Designing a nanobody against a Paniceae reverse transcriptase zinc-binding domain-containing protein

The target is a reverse transcriptase zinc-binding domain-containing protein from Paniceae, possibly a single domain of it.

Target sequence: MSRQWPCNPVCSLCNQEQETAAHLVLHCSFARQVWERMEEWTQQLVRLPENGIEIVDWWQKELVQLPKKTRKLKAAMMMYCAWNLLKERNRRVFEQKIKNPAEVMQEIKLEVDTRKLACGGPEFS

Starting nanobody, numbered sequentially along the chain: QVQLVESGGGLVQVGGSLRLSCVVSGSVSDRYTIGWYRQAPGKRREMVADIARSGNPAYAGSVKGRFTISRDNAKKTSYLQMNNVKPEDTGVYYCRLDNLYDYWGQGTQVTVSS

In silico complex, binder last:
């Protein structure tokens, strides 16, 4: 049984617009501040999503025509960011605690650093 | 080689103001988030504020409304304006160039005295 997004809840990240999956992950003003920091942190490997793009189209557009190694890294970074936006939304909704975009960015960096350490390999050398 | 140099630290009276500067030098674009962190004696280093290239700032709750971060991309400089300082603002203030290489300055001491 799949869970449907509720109609008409205000997004807990920005408190301005209806929460949809695309809004929460890509287009929310809070989300865009995190994506901007991701873009800068990754030196534009991860890019700020285009306004209005749908999630499936965004995923496909950002990952097309990349070398396999680069595509895997970029996809992982995009997923870490999306995941942490969802965690922050849940924190606000269920724990009534708030992180700002810089603090969410710090969580993303910690997860990326932990993953690299745990998944070391030939890139290590 | 990228270097970050903080300046403007010193002694300031409670309720006073101080302006910190961080100059980024070396072969680097301005496409980075620059941040200010501080470390009080016996405490962990904590975020104070950061600012994206676009000028979008974020502030720790303890400084919101009292501190203002800004940047001048042409001068590769970030400023932290500290107003209405409190004793708990005492510490070493570091600037950070937030990218995959994660560059830090050496820090500048701020001491708030009554």
């Amino acid at each position: 049984m799949s869970r449907q997004w509720p109609c008409n809840p205000v997004c807990s990240l920005c408190n301005q617009e209806q929460e949809t999956a695309a809004h929460l992950v890509l287009h929310c003003s809070f989300a865009r501040q995190v994506w901007e920091r991701m873009e800068e942190w990754t030196q534009q490997l991860v890019r700020l999503p285009e306004n209005g793009i749908e999630i499936v189209d965004w995923w496909q557009k950002e990952l097309v025509q990349l070398p396999k190694k680069t595509r895997k890294l970029k996809a992982a970074m995009m997923m870490y960011c999306a995941w942490n936006l969802l965690k922050e939304r849940n924190r606000r909704v269920f724990e009534q605690k708030i992180k700002n975009p810089a603090e969410v960015m710090q969580e993303i960096k910690l997860e990326v650093d932990t993953r690299k350490l745990a998944c070391g390999g030939p890139e290590f050398s | 080689q990228v270097q970050l140099v903080e300046s403007g630290g010193g002694l300031v009276q409670v309720g006073g103001s101080l302006r910190l500067s961080c100059v980024v030098s070396g072969s680097v674009s301005d496409r980075y988030t620059i941040g200010w962190y501080r470390q009080a004696p016996g405490k962990r280093r904590e975020m104070v504020a950061d600012i994206a290239r676009s000028g979008n700032p974020a502030y720790a709750g303890s400084v919101k409304g009292r501190f203002t971060i800004s940047r001048d991309n042409a001068k590769k400089t970030s400023y932290l304006q500290m107003n209405n300082v409190k004793p708990e603002d005492t510490g070493v203030y570091y600037c950070r160039l937030d990218n995959l290489y994660d560059y830090w300055g050496q820090g500048t001491q701020v001491t708030v005295s009554s």

All structures and outcomes here are computed predictions about the interface, not measurements.

Problem: With the starting nanobody as the reference, what does Leu100Met in CDR3 do?

Solution: Predicted affinity increases, and this variant becomes the reference. Like leucine, methionine rests against target Trp41 and Thr42, with a hydrogen bond between its backbone and that of Trp41. The partners are unchanged, but the flexible, unbranched side chain may fit them better.

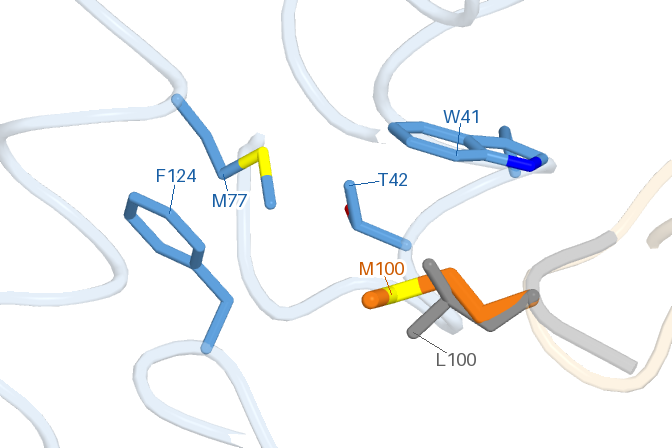
Leu100Met with target Trp41 and Thr42, showing the old side chain in gray, the new in orange and target residues in blue. Throughout, dashed lines are the polar contacts of just the one model drawn; the discussion ignores those that don't recur across predictions.

Problem: What follows from Tyr59Arg + Asp98Glu, in CDR2 and CDR3?

Solution: The variant is far more likely to bind, by the model, and both substitutions are kept. Position 59 retains its backbone hydrogen bond to target Asn100, and position 98 its salt bridge to target Lys109. Binder Met47 and Asp50 gain contact with target Ala102. Glutamate's longer reach may let the nanobody settle better, though neither substitution can be credited alone.

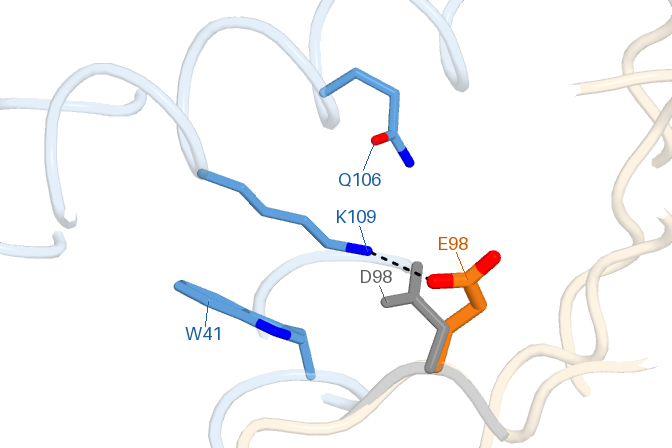
Asp98Glu with target Trp41, Gln106 and Lys109.

Problem: How does the charge reversal Arg53Asp in CDR2 fare?

Solution: Predicted affinity decreases sharply, so the reference stands. Binder Arg53 makes a backbone hydrogen bond to target Glu40, whereas the variant cannot be placed reliably. A carboxylate so near that glutamate is probably repelled.

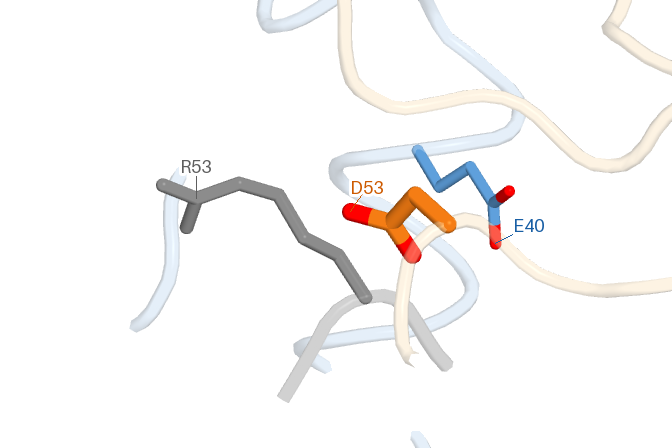
Arg53Asp with target Glu40.

Problem: What about the neighboring substitution, Ala52Asn?

Solution: By the model, binding is much less likely, and alanine stays. Its methyl group lies against target Glu36, and with asparagine no dependable complex emerges. There may be too little room for a larger, polar group.

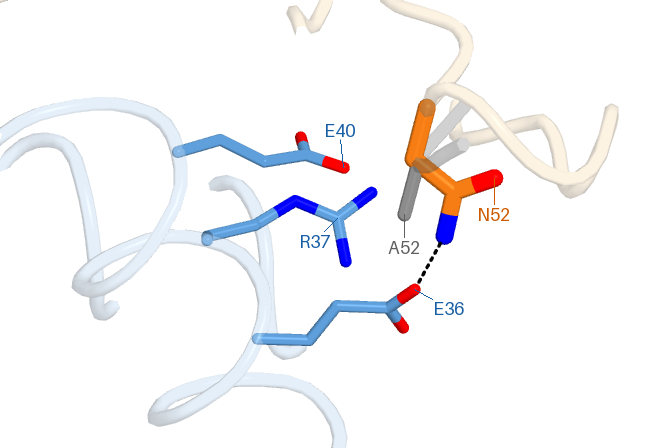
Ala52Asn with target Glu36, Arg37 and Glu40.

Problem: What happens with Thr33Phe + Asn56Leu, in CDR1 and CDR2?

Solution: Predicted affinity decreases greatly, and the pair is dropped. In the reference, Thr33 hydrogen-bonds to target Glu40, while Asn56 touches target Gln33, hydrogen-bonds to Glu36 and has a backbone hydrogen bond with Arg37. The variant's placement is uncertain, plausibly because hydrophobic side chains cannot satisfy this polar helix.

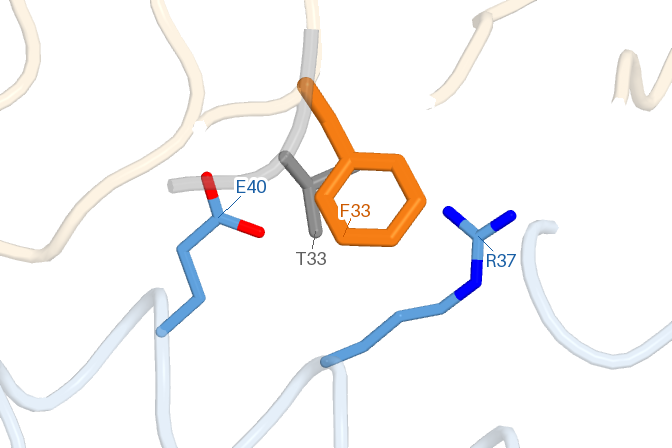
Thr33Phe with target Arg37 and Glu40.

Problem: How does Asp50Ile + Arg53Tyr + Tyr101Asn, spanning CDR2 and CDR3, compare?

Solution: It is far less likely to bind, by the model, and is set aside. The reference has a salt bridge from Asp50 to target Arg37, a backbone bond from Arg53 to target Glu40, and Tyr101 against target Gln43. The variant finds no convincing fit. Isoleucine cannot form that salt bridge, a plausible cause that is not tested separately.

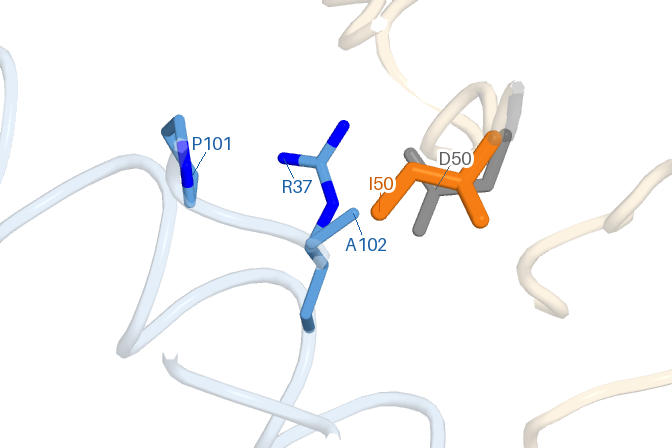
Asp50Ile laid onto the earlier design's pose, with target Arg37, Pro101 and Ala102.

Problem: What is the effect of Tyr32Phe + Arg53His + Ala58Lys, in CDR1 and CDR2?

Solution: Predicted affinity decreases steeply, and none is kept. Beforehand, binder Tyr32 grazes target Glu40, Arg53 has its backbone bond there, and Ala58 nestles against target Asn100 and Ala102. Afterward, no arrangement is reliable. Lysine may crowd the space alanine fills, although the other substitutions could contribute.

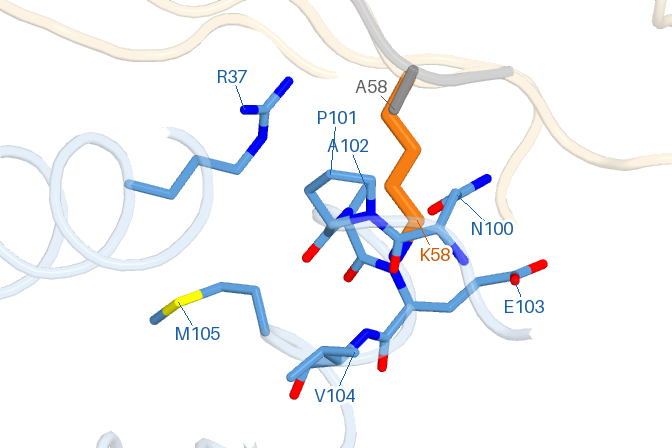
Ala58Lys laid onto the earlier design's pose, with target Asn100 and Ala102.

Problem: What does Arg96Gly in CDR3 do?

Solution: The model makes binding much less likely, so arginine remains. Binder Arg96 sits near target Lys109, and removing a like charge might seem helpful, yet the variant has no well-defined placement. The contacts do not explain this; perhaps arginine supports a loop shape that glycine loosens.

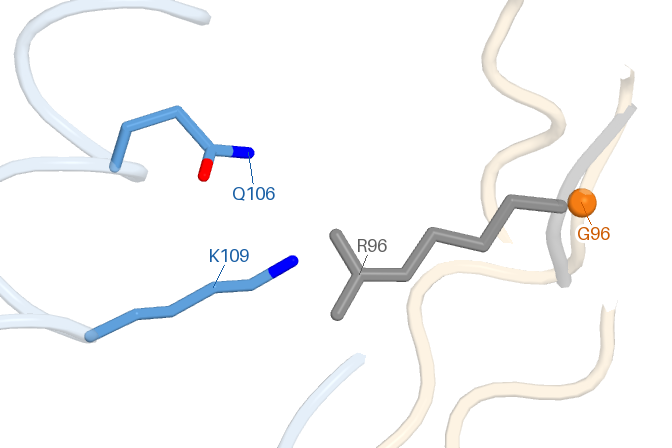
Arg96Gly with target Gln106 and Lys109.

Problem: How does CDR2 respond to Arg53Tyr + Asn56Ser?

Solution: Predicted affinity increases, and both substitutions enter the reference. Binder Tyr53 keeps the backbone bond to target Glu40. Binder Ser56 hydrogen-bonds to target Gln33 instead of Glu36 and preserves the backbone bond to Arg37. Meanwhile, binder Arg31 leaves target Gln44 to lie against Glu40 in a salt bridge, which may account for the gain. Tyr53 also appeared in a rejected triple, so a poor combination need not condemn each member.

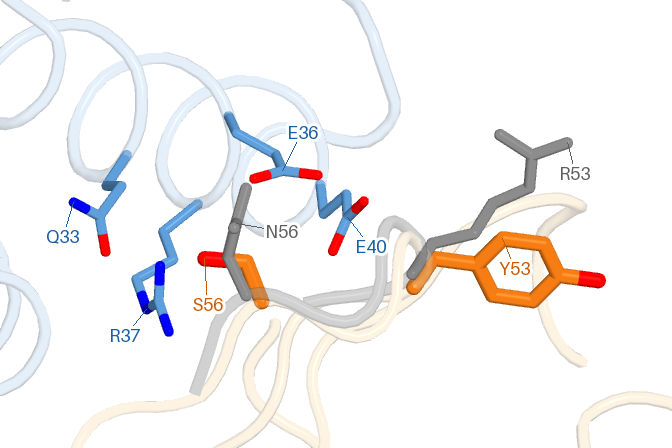
Arg53Tyr + Asn56Ser with target Gln33, Glu36, Arg37 and Glu40.

Problem: What comes of Tyr32His + Asn99Tyr, in CDR1 and CDR3?

Solution: This variant is less likely to bind, by the model, and is not adopted. Position 32 still only brushes target Glu40. Position 99 keeps its backbone hydrogen bond to target Trp41 and adds contact with Gln43, so the contacts leave the decline unexplained.

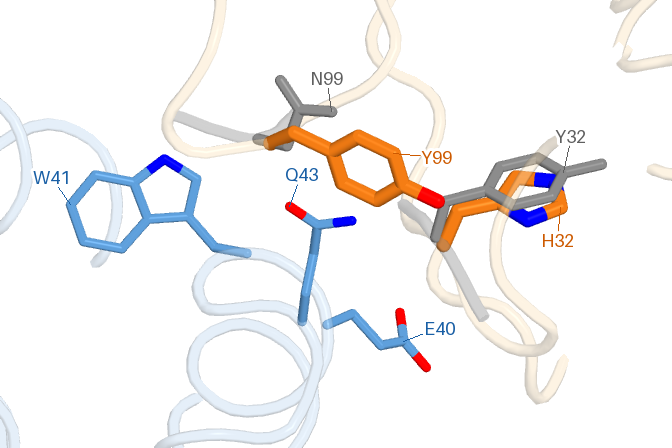
Tyr32His + Asn99Tyr with target Glu40, Trp41 and Gln43.

Problem: Where does Arg31Ile + Tyr53His + Ser56Lys, in CDR1 and CDR2, lead?

Solution: To a large decrease in predicted affinity, leaving the reference unchanged. Binder Arg31 and Tyr53 normally engage target Glu40, and Ser56 engages target Gln33 and Arg37, but this variant cannot be positioned with confidence. Isoleucine forfeits the salt bridge and lysine may be repelled by target Arg37, though the effects cannot be separated.

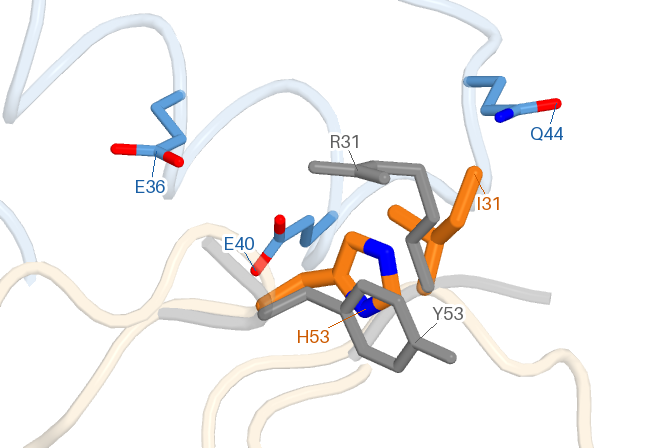
Arg31Ile + Tyr53His laid onto the earlier design's pose, with target Glu36, Glu40 and Gln44.

Problem: How does Tyr53Phe + Pro57Val in CDR2 perform?

Solution: Predicted affinity decreases, and neither is retained. Position 53 keeps its backbone bond to target Glu40, and position 57 still skims target Gln33 and Arg37. Binder Ser56 gains a hydrogen bond to target Arg37, but binder Arg31 loses its packing and salt bridge with Glu40, which may matter more.

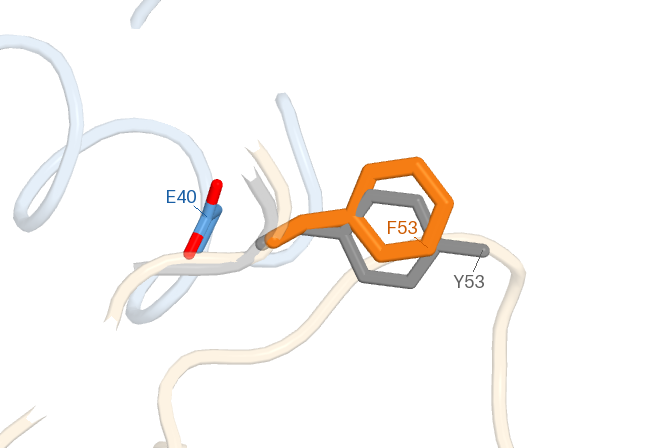
Tyr53Phe with target Glu40.

Problem: What results from Ser56Ala + Tyr101His, in CDR2 and CDR3?

Solution: Predicted affinity is about the same, and the reference holds. Alanine gives up the hydrogen bond to target Gln33 but retains the backbone bond to Arg37, while histidine lacks tyrosine's steady contact with target Gln43. Both lost interactions therefore seem dispensable.

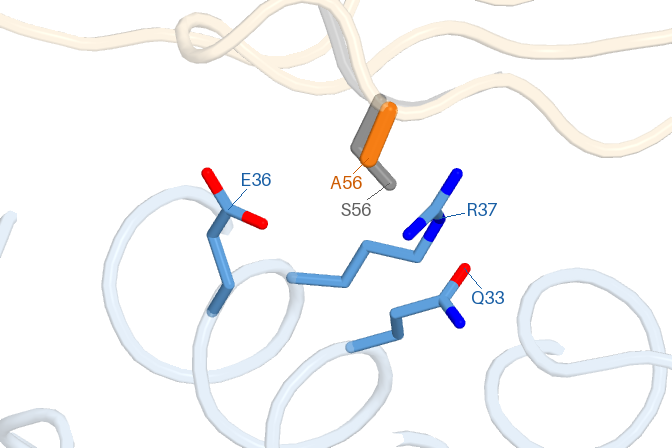
Ser56Ala with target Gln33, Glu36 and Arg37.

Problem: What about Asp50Trp + Asn99Trp, in CDR2 and CDR3?

Solution: Binding becomes far less likely, by the model, and both are discarded. In the reference, Asp50 touches target Ala102 and forms a salt bridge with Arg37, while Asn99 has a backbone bond to target Trp41. The variant yields no trustworthy complex, possibly through lost charge pairing, excess bulk or both.

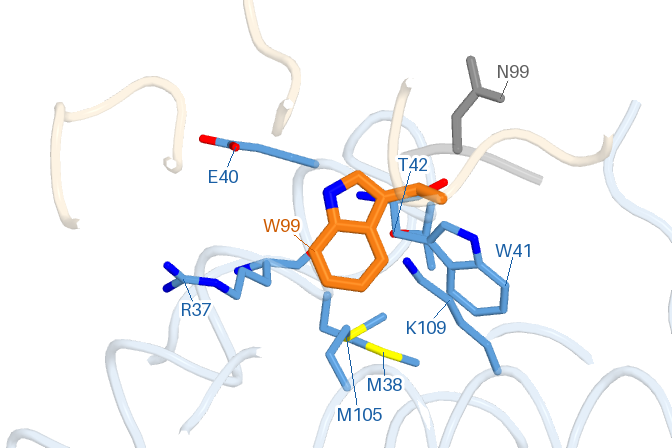
Asn99Trp laid onto the earlier design's pose, with target Glu40, Trp41 and Thr42.

Problem: How does Pro57Ala + Asn99Gln + Tyr101Arg, in the same two loops, fare?

Solution: Predicted affinity increases, and all three are carried forward. Position 57 remains at the fringe of target Gln33 and Arg37. Binder Gln99 keeps the backbone bond to target Trp41 and reaches Gln43, which position 101 releases without finding a steady partner. Binder Ser56 adds a hydrogen bond to target Arg37. Both new contacts also arose in rejected variants, so they do not explain the gain by themselves.

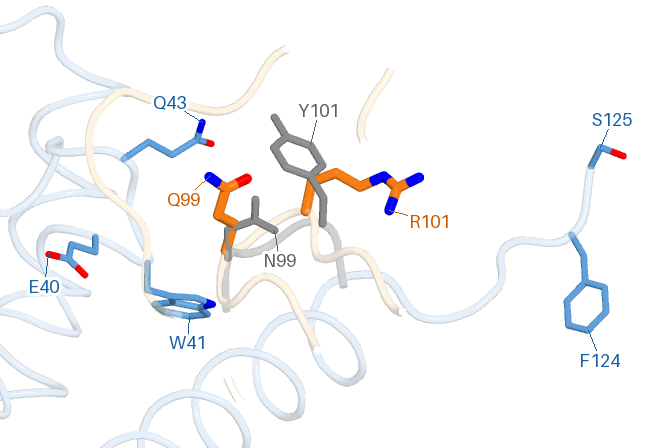
Asn99Gln + Tyr101Arg with target Trp41, Gln43 and Phe124.

Problem: What does Arg59Phe in CDR2 do?

Solution: The variant is about as likely to bind, by the model, and arginine stays. Either residue makes the backbone hydrogen bond to target Asn100, as tyrosine did, suggesting that the side chain matters little.

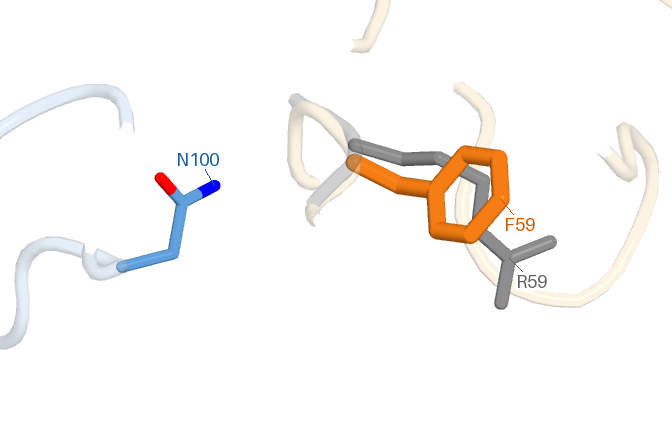
Arg59Phe with target Asn100.

Problem: What is the effect of Ser56Arg in CDR2?

Solution: Predicted affinity decreases sharply, and serine is retained. Arginine keeps the backbone bond to target Arg37 and gains a salt bridge to Glu36, but loses serine's other hydrogen bonds to Gln33 and Arg37. Since alanine was tolerated, bulk or positive charge beside target Arg37 is a likelier cause than those lost bonds.

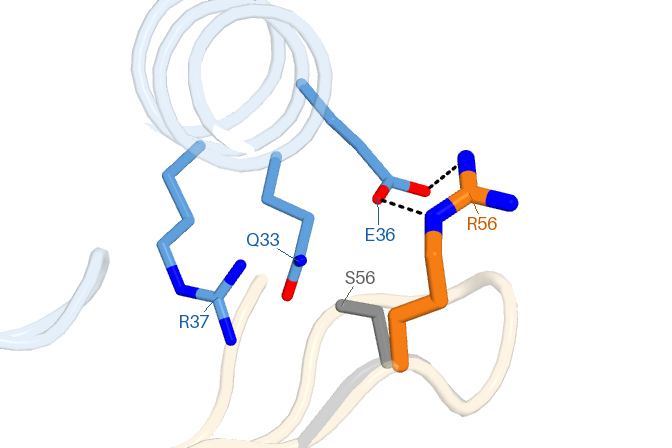
Ser56Arg with target Gln33, Glu36 and Arg37.

The best design overall carries Arg53Tyr + Asn56Ser + Pro57Ala + Tyr59Arg + Asp98Glu + Asn99Gln + Leu100Met + Tyr101Arg. Its interface is confidently predicted, and by the model it is far more likely to bind than the starting nanobody.

Final sequence: QVQLVESGGGLVQVGGSLRLSCVVSGSVSDRYTIGWYRQAPGKRREMVADIAYSGSAARAGSVKGRFTISRDNAKKTSYLQMNNVKPEDTGVYYCRLEQMRDYWGQGTQVTVSS

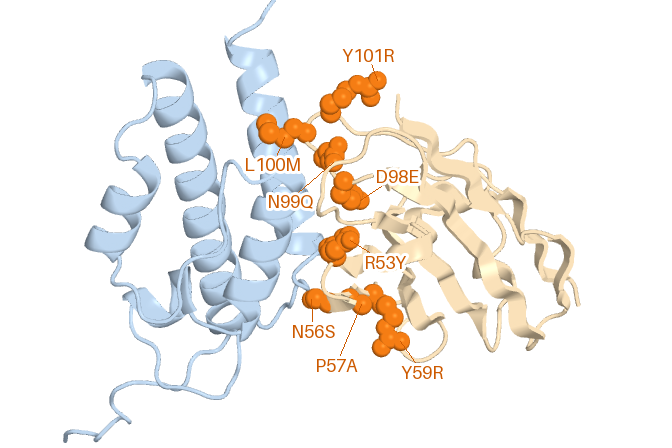
The whole final complex, with the target pale blue, the binder pale orange and side chains that differ from the start as orange spheres.

Against the target's charged helices, the predictions favor complementary charges: binder Arg31 for target Glu40, Asp50 for target Arg37, and Glu98 for target Lys109. Around these, the preferred design has hydrogen bonds from binder Thr33, Ser54 and Tyr37 to target Glu40, Glu36 and Gln106, respectively, with tyrosine at binder position 53 and small side chains at 52, 56 and 58. At target Trp41 through Gln43, the predictions favor a flexible, hydrophobic methionine at binder position 100 and accommodate glutamine at 99. Binder positions 59 and 101 appear permissive.

The predictions most clearly disfavor binder aspartate at 53, asparagine at 52, arginine at 56 and glycine at 96. With less certainty, because the substitutions came in groups, they also argue against hydrophobic replacements at 31, 33 and 50.